# Shaping a nanobody to a helical face of the ferric uptake regulation protein

The site on this target, the ferric uptake regulation protein from Rhodobacterales, posed a problem of mixed chemistry. Tyrosines and prolines offered nonpolar surface, but arginines and an aspartate lay close beside them. A binder had to cover the rings while finding acceptable neighbours for charges of both signs.

Target sequence: MRGAAMHDHAHCIARAMAHVDATCAEDGLQMTPVRRRVLQILLEGHRALGAYEILNRLRDEGLGSQPPVVYRALDFLRRAGFVHRVETLNAFVACTEGTPGHAPALLICRQCHRVIEMPADAAGGQLKQAAEGAGFAIESAVREAEGLCADCRGAA

Starting nanobody: QVQLVESGGGLVQAGGSLRLSCAASGYTVSDYINGWFRQAPGKEREGVAAMSSGDPDTLYADSVKGRFTISRDKGKNTVYLQMDSLKPEDTATYYCAAVEDDPRGRPKIQWGQGTQVTVSS

Backbone model:
Amino acid sequence: MRGAAMHDHAHCIARAMAHVDATCAEDGLQMTPVRRRVLQILLEGHRALGAYEILNRLRDEGLGSQPPVVYRALDFLRRAGFVHRVETLNAFVACTEGTPGHAPALLICRQCHRVIEMPADAAGGQLKQAAEGAGFAIESAVREAEGLCADCRGAA
Amino acid sequence: QVQLVESGGGLVQAGGSLRLSCAASGYTVSDYINGWFRQAPGKEREGVAAMSSGDPDTLYADSVKGRFTISRDKGKNTVYLQMDSLKPEDTATYYCAAVEDDPRGRPKIQWGQGTQVTVSS
Repeated sequence: MRGAAMHDHAHCIARAMAHVDATCAEDGLQMTPVRRRVLQILLEGHRALGAYEILNRLRDEGLGSQPPVVYRALDFLRRAGFVHRVETLNAFVACTEGTPGHAPALLICRQCHRVIEMPADAAGGQLKQAAEGAGFAIESAVREAEGLCADCRGAA
Repeated sequence: QVQLVESGGGLVQAGGSLRLSCAASGYTVSDYINGWFRQAPGKEREGVAAMSSGDPDTLYADSVKGRFTISRDKGKNTVYLQMDSLKPEDTATYYCAAVEDDPRGRPKIQWGQGTQVTVSS
């Protein structure tokens, strides 16, 4: 049996993309070829990728390597809720949770840049409850915790 | 009336520098993805530099990385391209662009008129 993180990875990506396509069709969002490929690239590694890594991957695959095009695709994917920006790394990771308004917690390995997304409820809802009590509408929130993943701790 | 006006192009010797400006009116530059494209005769227009909306994160094509710097000044509503260590292959018409990031609208690119940059050997 392959490790849980890497088991049948191609099928997991295909299922995630099918779910995204269904969501886009329901919500009237347009998944262009570049937008689709950027999301696929981010799903492949379970780690945060910088805009340059994404640019280089698109160039290598012949889909165009123009900086404005990459940022447009990333902004679309972020606003649609499919991607989070990881502030500590100035990078992007595919989102496993739902649409805008959630407040995920991201566990970031400082060595390999793997990112583990904790669901908003698993990260605790105390900020959300306090904001609602204060009449504050949270439009975005991100919790980031930096450390070492199991693999990198074991490699020491 | 949305308008982008480039300036600062011209003739420069190889190894020299130029600073291009793109004055925007009818919208706020920090609300959009700002980009610079160039087009040499007989070639396709290529995007060479971009700055994200909101936080000022930047991205460059390999051909200009380390030599070109995109920036913006919100007070003047202007986007800049600082071009250093210019090479003859940088000769092109340079266009600034503002790219809408609305995921529900059709993407629109607002273009400037272009400014010529010529780098002599």

Residues are numbered sequentially along each chain, without an antibody numbering scheme. All structures and binding effects here were computational predictions, and none was measured. Each variant was built on the best design so far, called the current lead, and compared with it. Changes always refer to the binder.

## CDR2 and its neighbours at the aromatic patch

A50Q, S52D, D57R and L59P, all in CDR2, were set against the starting design, and the predicted advantage went to the starting design by a wide margin. There, the binder's Leu59 lay among the target's Ala51, Tyr52, Leu55, Pro67, Val70 and Tyr71. Ala50 rested against target Pro67, Pro68 and Tyr71, Ser52 also met Tyr71, and Asp57 hydrogen-bonded to Tyr71 and Asn90. The variant could not be placed reliably on the target. Proline can distort a strand and offers less nonpolar reach than leucine, but any of these changes could have been responsible.

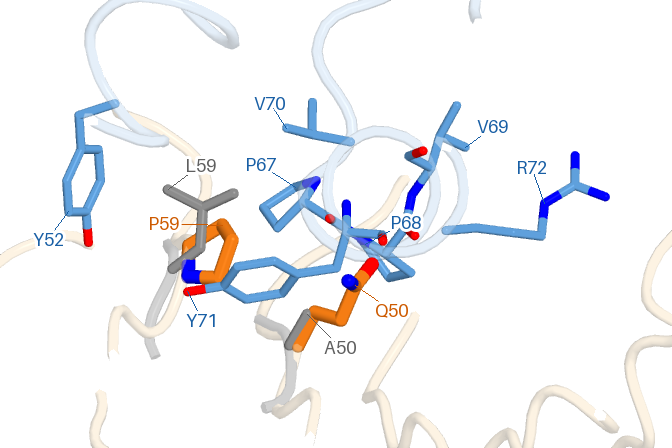
L59P and A50Q are laid onto the earlier pose near target Tyr52, Pro67, Pro68 and Tyr71, with old side chains gray, new ones orange and target residues blue. These views use one predicted model apiece and draw its polar contacts as dashes; a bond that most other predictions lack is treated as absent in the text.

G35E and L59V, when compared with the current lead, produced looser predicted binding. The binder's Gly35, in CDR1, had only grazed target Pro68. With no dependable pose for the variant, two explanations remained open: glutamate may have brought a charge too near that ring, or the shorter valine may have underfilled the leucine's niche.

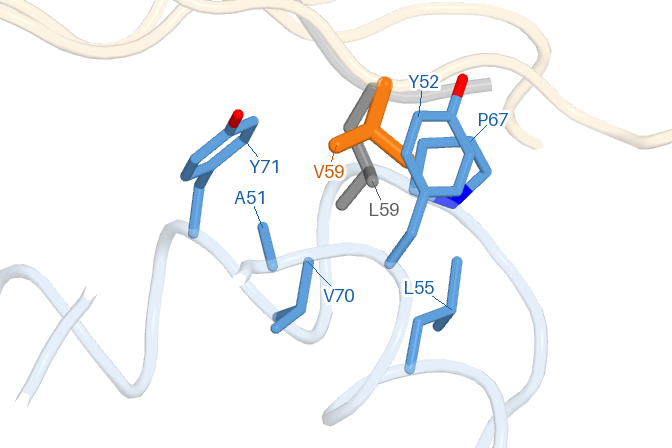
L59V is shown among target Ala51, Tyr52, Leu55, Pro67, Val70 and Tyr71.

Under A50F and L59W, predicted affinity went down sharply, and the binding geometry became uncertain. Both original side chains had already touched target Pro67 and Tyr71, so two large rings may have overfilled a shared space. A hydrophobic surface rewards extra bulk only where there is room for it.

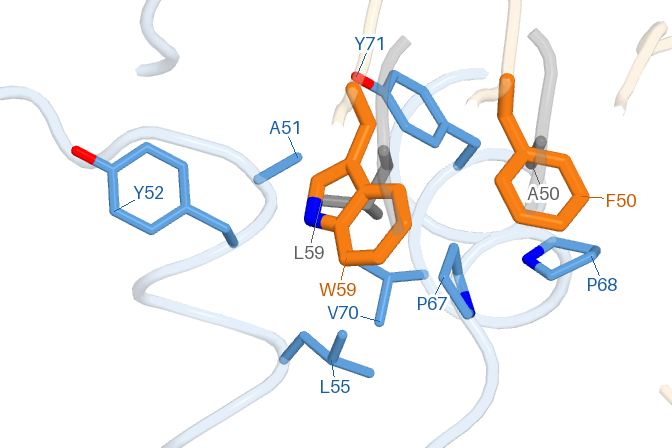
A50F and L59W are shown near target Tyr52, Pro67, Pro68 and Tyr71.

All told, the S52L variant was modelled to bind more weakly. The binder's Ser52 had sat against target Tyr71, and no trustworthy pose emerged with leucine. This change came alone, which suggested that a bulky nonpolar side chain suited the position poorly, even beside an aromatic ring.

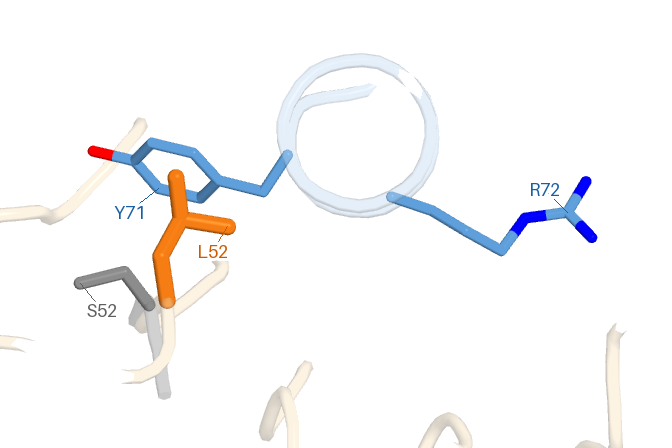
S52L is laid onto the earlier pose beside target Tyr71 and Arg72.

G35F with M51Y was expected to weaken binding greatly. The binder's Gly35 and Met51 had made only glancing contact with target Pro68 and Tyr71, respectively, and the variant's placement was unresolved. Position 51 usually points into a nanobody's core, so tyrosine may have disturbed CDR2, although the two changes could not be separated.

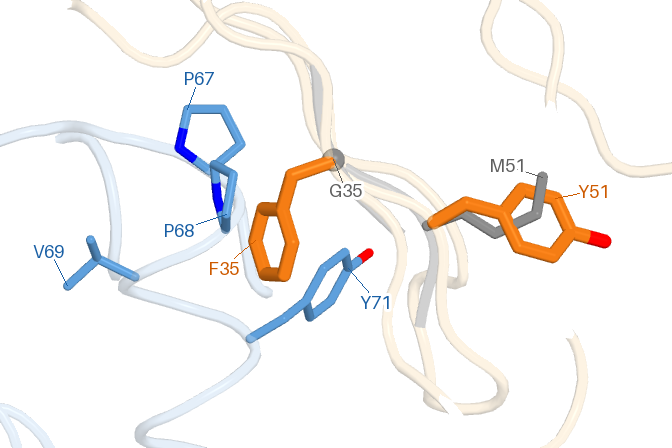
G35F and M51Y are laid onto the earlier pose near target Pro67, Pro68, Val69 and Tyr71.

## The loops around the target's Arg72 and Asp75

The predicted effect of A50S with D101Q was strongly negative. The binder's Asp101, in CDR3, had lain against target Asp75, so glutamine should have removed a repulsion. Serine, however, added a hydroxyl where alanine had met the target's prolines and Tyr71. Burying it could have been costly, but the model gave no credible pose in which to check.

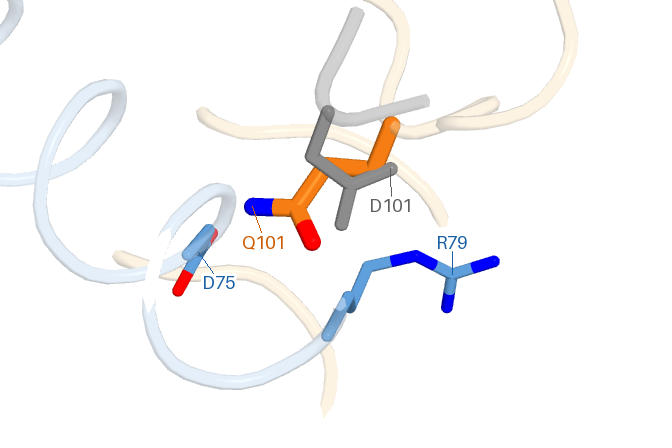
D101Q is laid onto the earlier pose near target Asp75 and Arg79.

With I33V and D55T set against the current lead, the predicted advantage went to the variant, which became the new lead. In CDR1, Ile33 had touched target Tyr71, Arg72 and Asp75, whereas valine kept only Tyr71. In CDR2, Asp55 had been near target Glu87, whereas threonine brushed Arg85. The binder's Asp57 also lost its hydrogen bond to Tyr71. Relief of repulsion or of crowding may have outweighed the lost contacts, but neither change was tested alone.

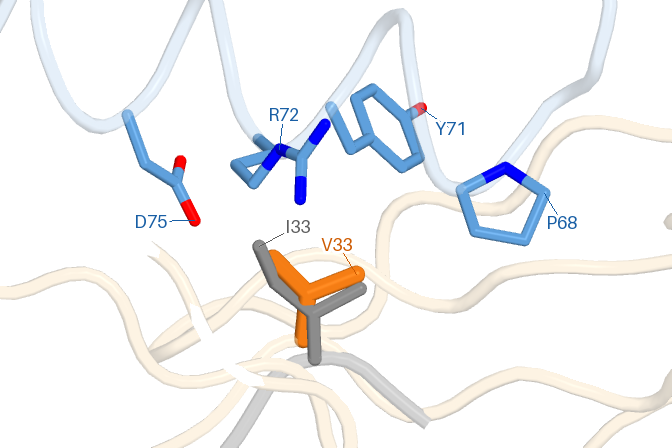
I33V is shown beside target Pro68, Tyr71, Arg72 and Asp75.

E100H and D101R in CDR3, when compared with the current lead, produced much looser predicted binding. Position 100 had no consistent target contact before or after. In the current lead, the binder's Asp101 lay against target Phe76 and hydrogen-bonded to its backbone. Arginine exchanged these contacts for a salt bridge to target Asp75, but also approached the positive Arg79, which may have offset the benefit.

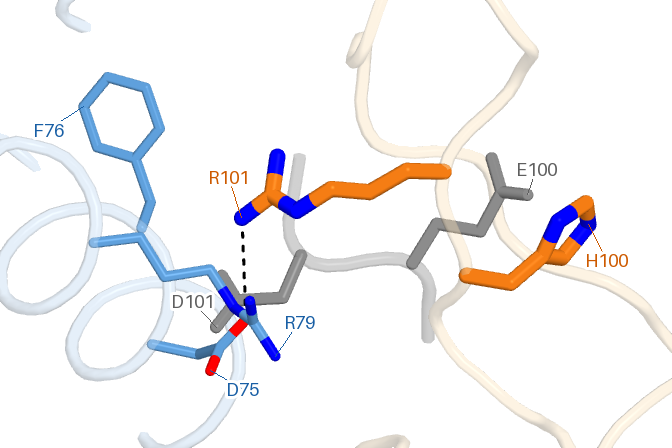
D101R and E100H are shown near target Asp75, Phe76 and Arg79, with the old binder laid onto the new pose.

Under V99L, predicted affinity went up, and the change was carried forward. Valine at this CDR3 position had reached only target Arg72, while leucine also reached Pro68 and Val69. Elsewhere, the binder's Val33 gained contact with Pro68 and its Lys108 formed a backbone hydrogen bond with Arg72, though Ala50 drew away from Tyr71. The extra carbon probably filled available nonpolar space.

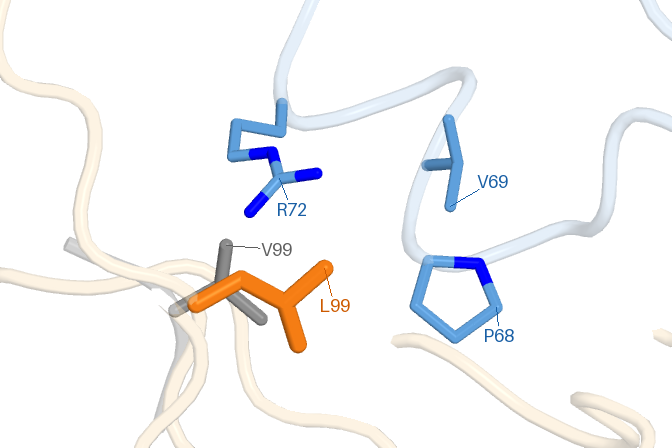
V99L is shown against target Pro68, Val69 and Arg72.

All told, the variant with L99K and P107F was predicted to bind more weakly. Lysine left the leucine's patch for a salt bridge with target Asp75, again close to Arg79. The binder's Pro107 had rested on target Thr32 and Arg72, but phenylalanine found no lasting partner. Backbone hydrogen bonds from binder Gly47 and Thr58 also disappeared. The new ion pair and a few other gained contacts apparently could not repay these losses.

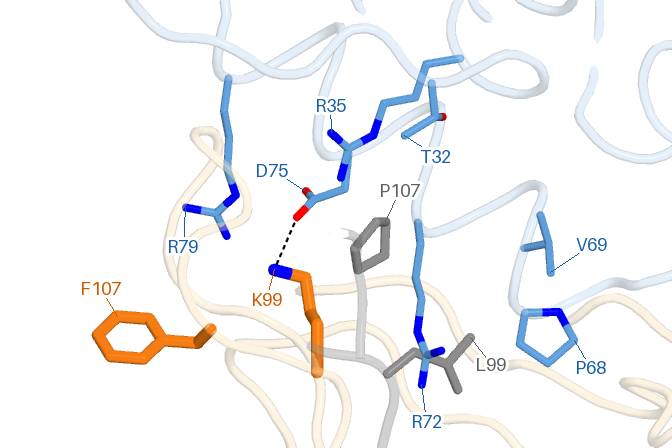
L99K and P107F are shown with target Thr32, Pro68, Val69, Arg72, Asp75 and Arg79.

S53R with T58L, both in CDR2, was expected to weaken binding. The binder's Ser53 had hydrogen-bonded to target Asp75. Arginine made a salt bridge there but, like the earlier basic residues, came near Arg79. Leucine preserved position 58's backbone hydrogen bond to target Tyr71. The recurring pattern suggested that Asp75 was hard to pair with a cation without meeting its positive neighbour, although each example included a second change.

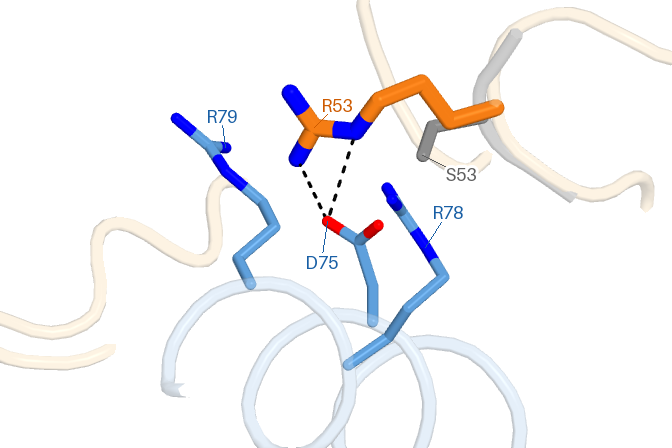
S53R is shown near target Asp75, Arg78 and Arg79.

## The rim of Tyr71 and the tip of CDR3

The predicted effect of S52N was neutral, so the current lead stayed. Asparagine touched target Tyr71 as serine had. The binder's Ala50 and Ala61 gained contacts with target Tyr71 and Pro67, respectively, while Val33 lost Pro68. Asparagine resembles leucine in shape, so its acceptance hinted that polarity mattered here, though the two were tried on different leads.

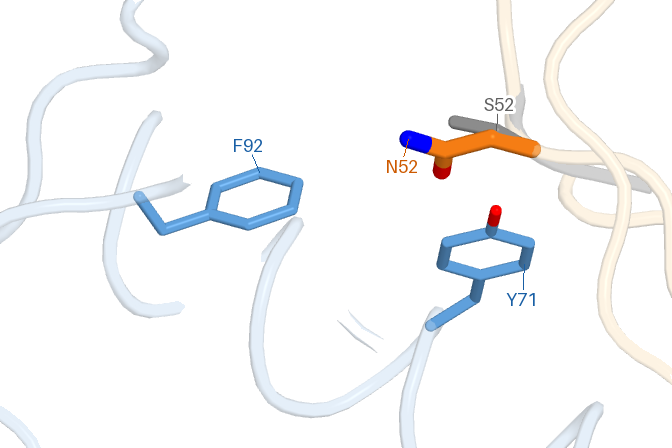
S52N is shown beside target Tyr71 and Phe92.

When S52N, P103S, R104G and I109D together faced the current lead, the predicted advantage went to the variant, and all four were kept. The binder's Ile109 had only skimmed target Arg72, whereas aspartate formed a salt bridge with it. Pro103 had touched target Phe76 and made a backbone-to-backbone hydrogen bond with Gln30, whereas serine just brushed Leu29. Gly104 took over the Gln30 bond, giving up the arginine's bond to the target's Asp27 backbone. Asn52 stayed against Tyr71. Since S52N alone had been neutral, the gain probably involved CDR3, through the new ion pair, the rearranged tip or both.

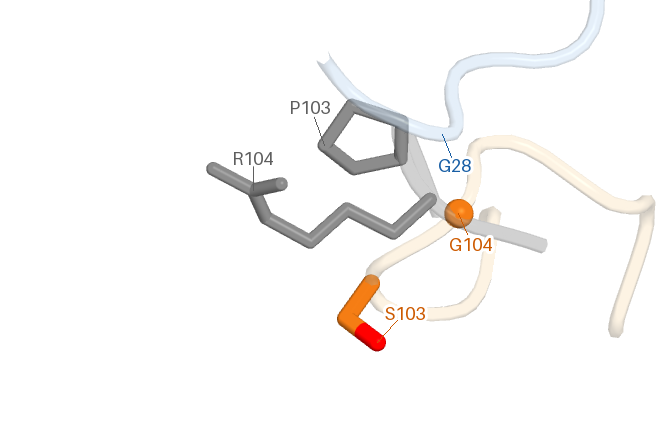
P103S and R104G are shown near target Gly28, with the old binder laid onto the new pose.

## The Pro68 contact and the Arg85 edge

G35Y and T58M, when compared with the current lead, produced equivalent predicted binding and were not kept. Tyrosine settled against target Pro68, but the binder's Phe37 and Ala50 lost their contacts with it. Methionine lost position 58's backbone hydrogen bond and only lightly met target Tyr52 and Tyr71, while other CDR2 residues gained backbone bonds to Tyr71 and Arg85. Gains and losses seemed to cancel. Position 35 could evidently hold a ring, which cautioned against blaming bulk alone for the G35F result.

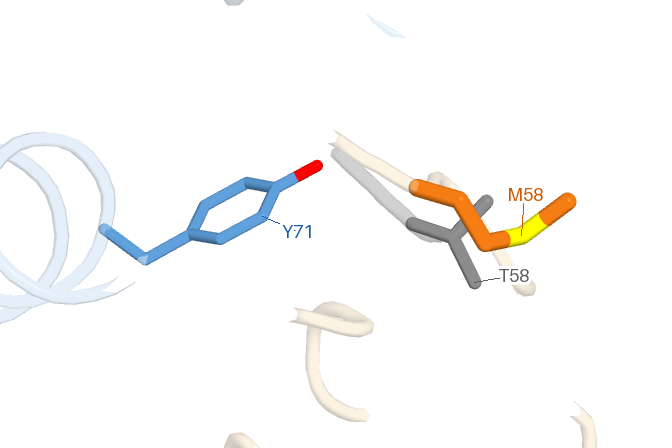
T58M is shown beside target Tyr71.

Under N52T, predicted affinity held steady, and asparagine was retained. Threonine kept the contact with target Tyr71 and added Arg85. The binder's Asp31 and Thr55 gained backbone hydrogen bonds, but Asp57 lost its salt bridge to Arg85 and Arg106 lost contact with target Gln30. This fitted a tolerance for small, uncharged polar residues at position 52.

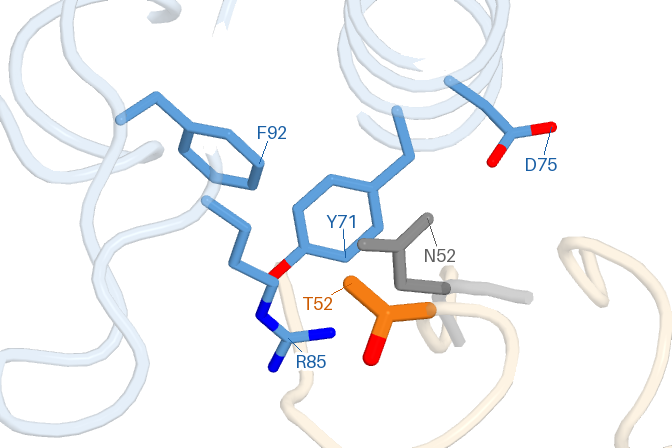
N52T is shown with target Tyr71, Asp75, Arg85 and Phe92.

All told, the G35D variant was computed to bind more weakly. Where glycine had hardly reached the target, aspartate touched Pro68 and formed a salt bridge with Arg72. However, the binder's Leu99 lost Pro68, and Gly104 and Arg106 lost their hold on target Gln30. Arg72 had already been paired with binder Asp109, so a second acid may have added little while costing the removal of its water and unsettling CDR3.

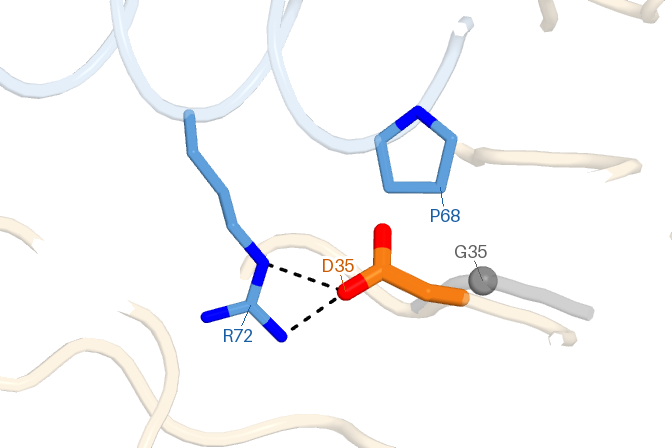
G35D is shown beside target Pro68 and Arg72.

N52H, T55E, D57L and L59N were expected to weaken binding severely, and the variant had no well-defined pose. Histidine enlarged the residue beside target Tyr71, and glutamate restored an acid at binder position 55, where threonine had brushed Arg85. Leucine could not replace Asp57's salt bridge to target Arg85, and asparagine put a polar amide in Leu59's nonpolar niche. Each was a plausible contributor.

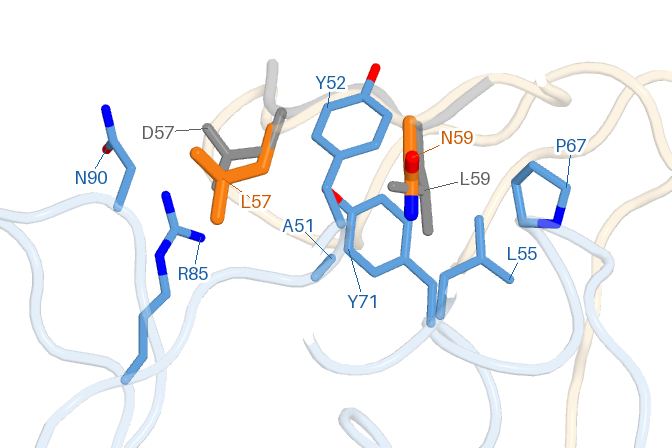
L59N and D57L are shown near target Tyr52, Leu55, Pro67, Tyr71, Arg85 and Asn90.

## The assembled interface

The best design overall carried I33V, S52N, D55T, V99L, P103S, R104G and I109D. It was predicted to bind far better than the starting nanobody, and its interface was modelled with confidence.

Final sequence: QVQLVESGGGLVQAGGSLRLSCAASGYTVSDYVNGWFRQAPGKEREGVAAMNSGTPDTLYADSVKGRFTISRDKGKNTVYLQMDSLKPEDTATYYCAALEDDSGGRPKDQWGQGTQVTVSS

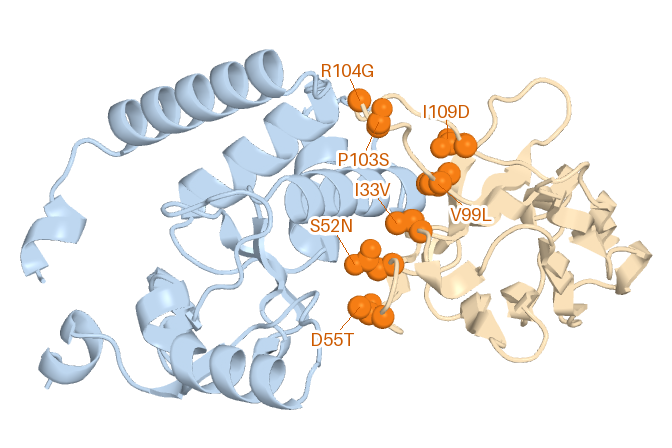
The whole final complex is shown with the target pale blue, the binder pale orange and side chains that differ from the start as orange spheres.

## What the target wanted from a binder

The predictions favored closely fitted nonpolar side chains over the target's Tyr52, Pro67, Pro68 and Tyr71. The binder's Leu59 and Ala50 formed the centre, supported by Val33 and Phe37. Every variant replacing Leu59 or Ala50 fared worse, though always with other changes present. Leucine at position 99 was the only improvement traced to a single change. Position 52 accepted serine, asparagine or threonine.

Around this centre, the favored design offered acids to the target's arginines: Asp109 to Arg72, Asp57 to Arg85, Asp62 to Arg59 and Asp101 to Arg35. A neutral hydroxyl, from binder Ser53, met target Asp75. Backbone hydrogen bonds at binder positions 47, 58, 60, 104 and 105 completed the fit.

The predictions argued against large rings at binder positions 50 and 59 together, leucine at 52, an acid at 35, and basic side chains reaching for target Asp75 beside Arg79. A new salt bridge was a poor bargain when it came with a nearby like charge or displaced contacts that already fitted.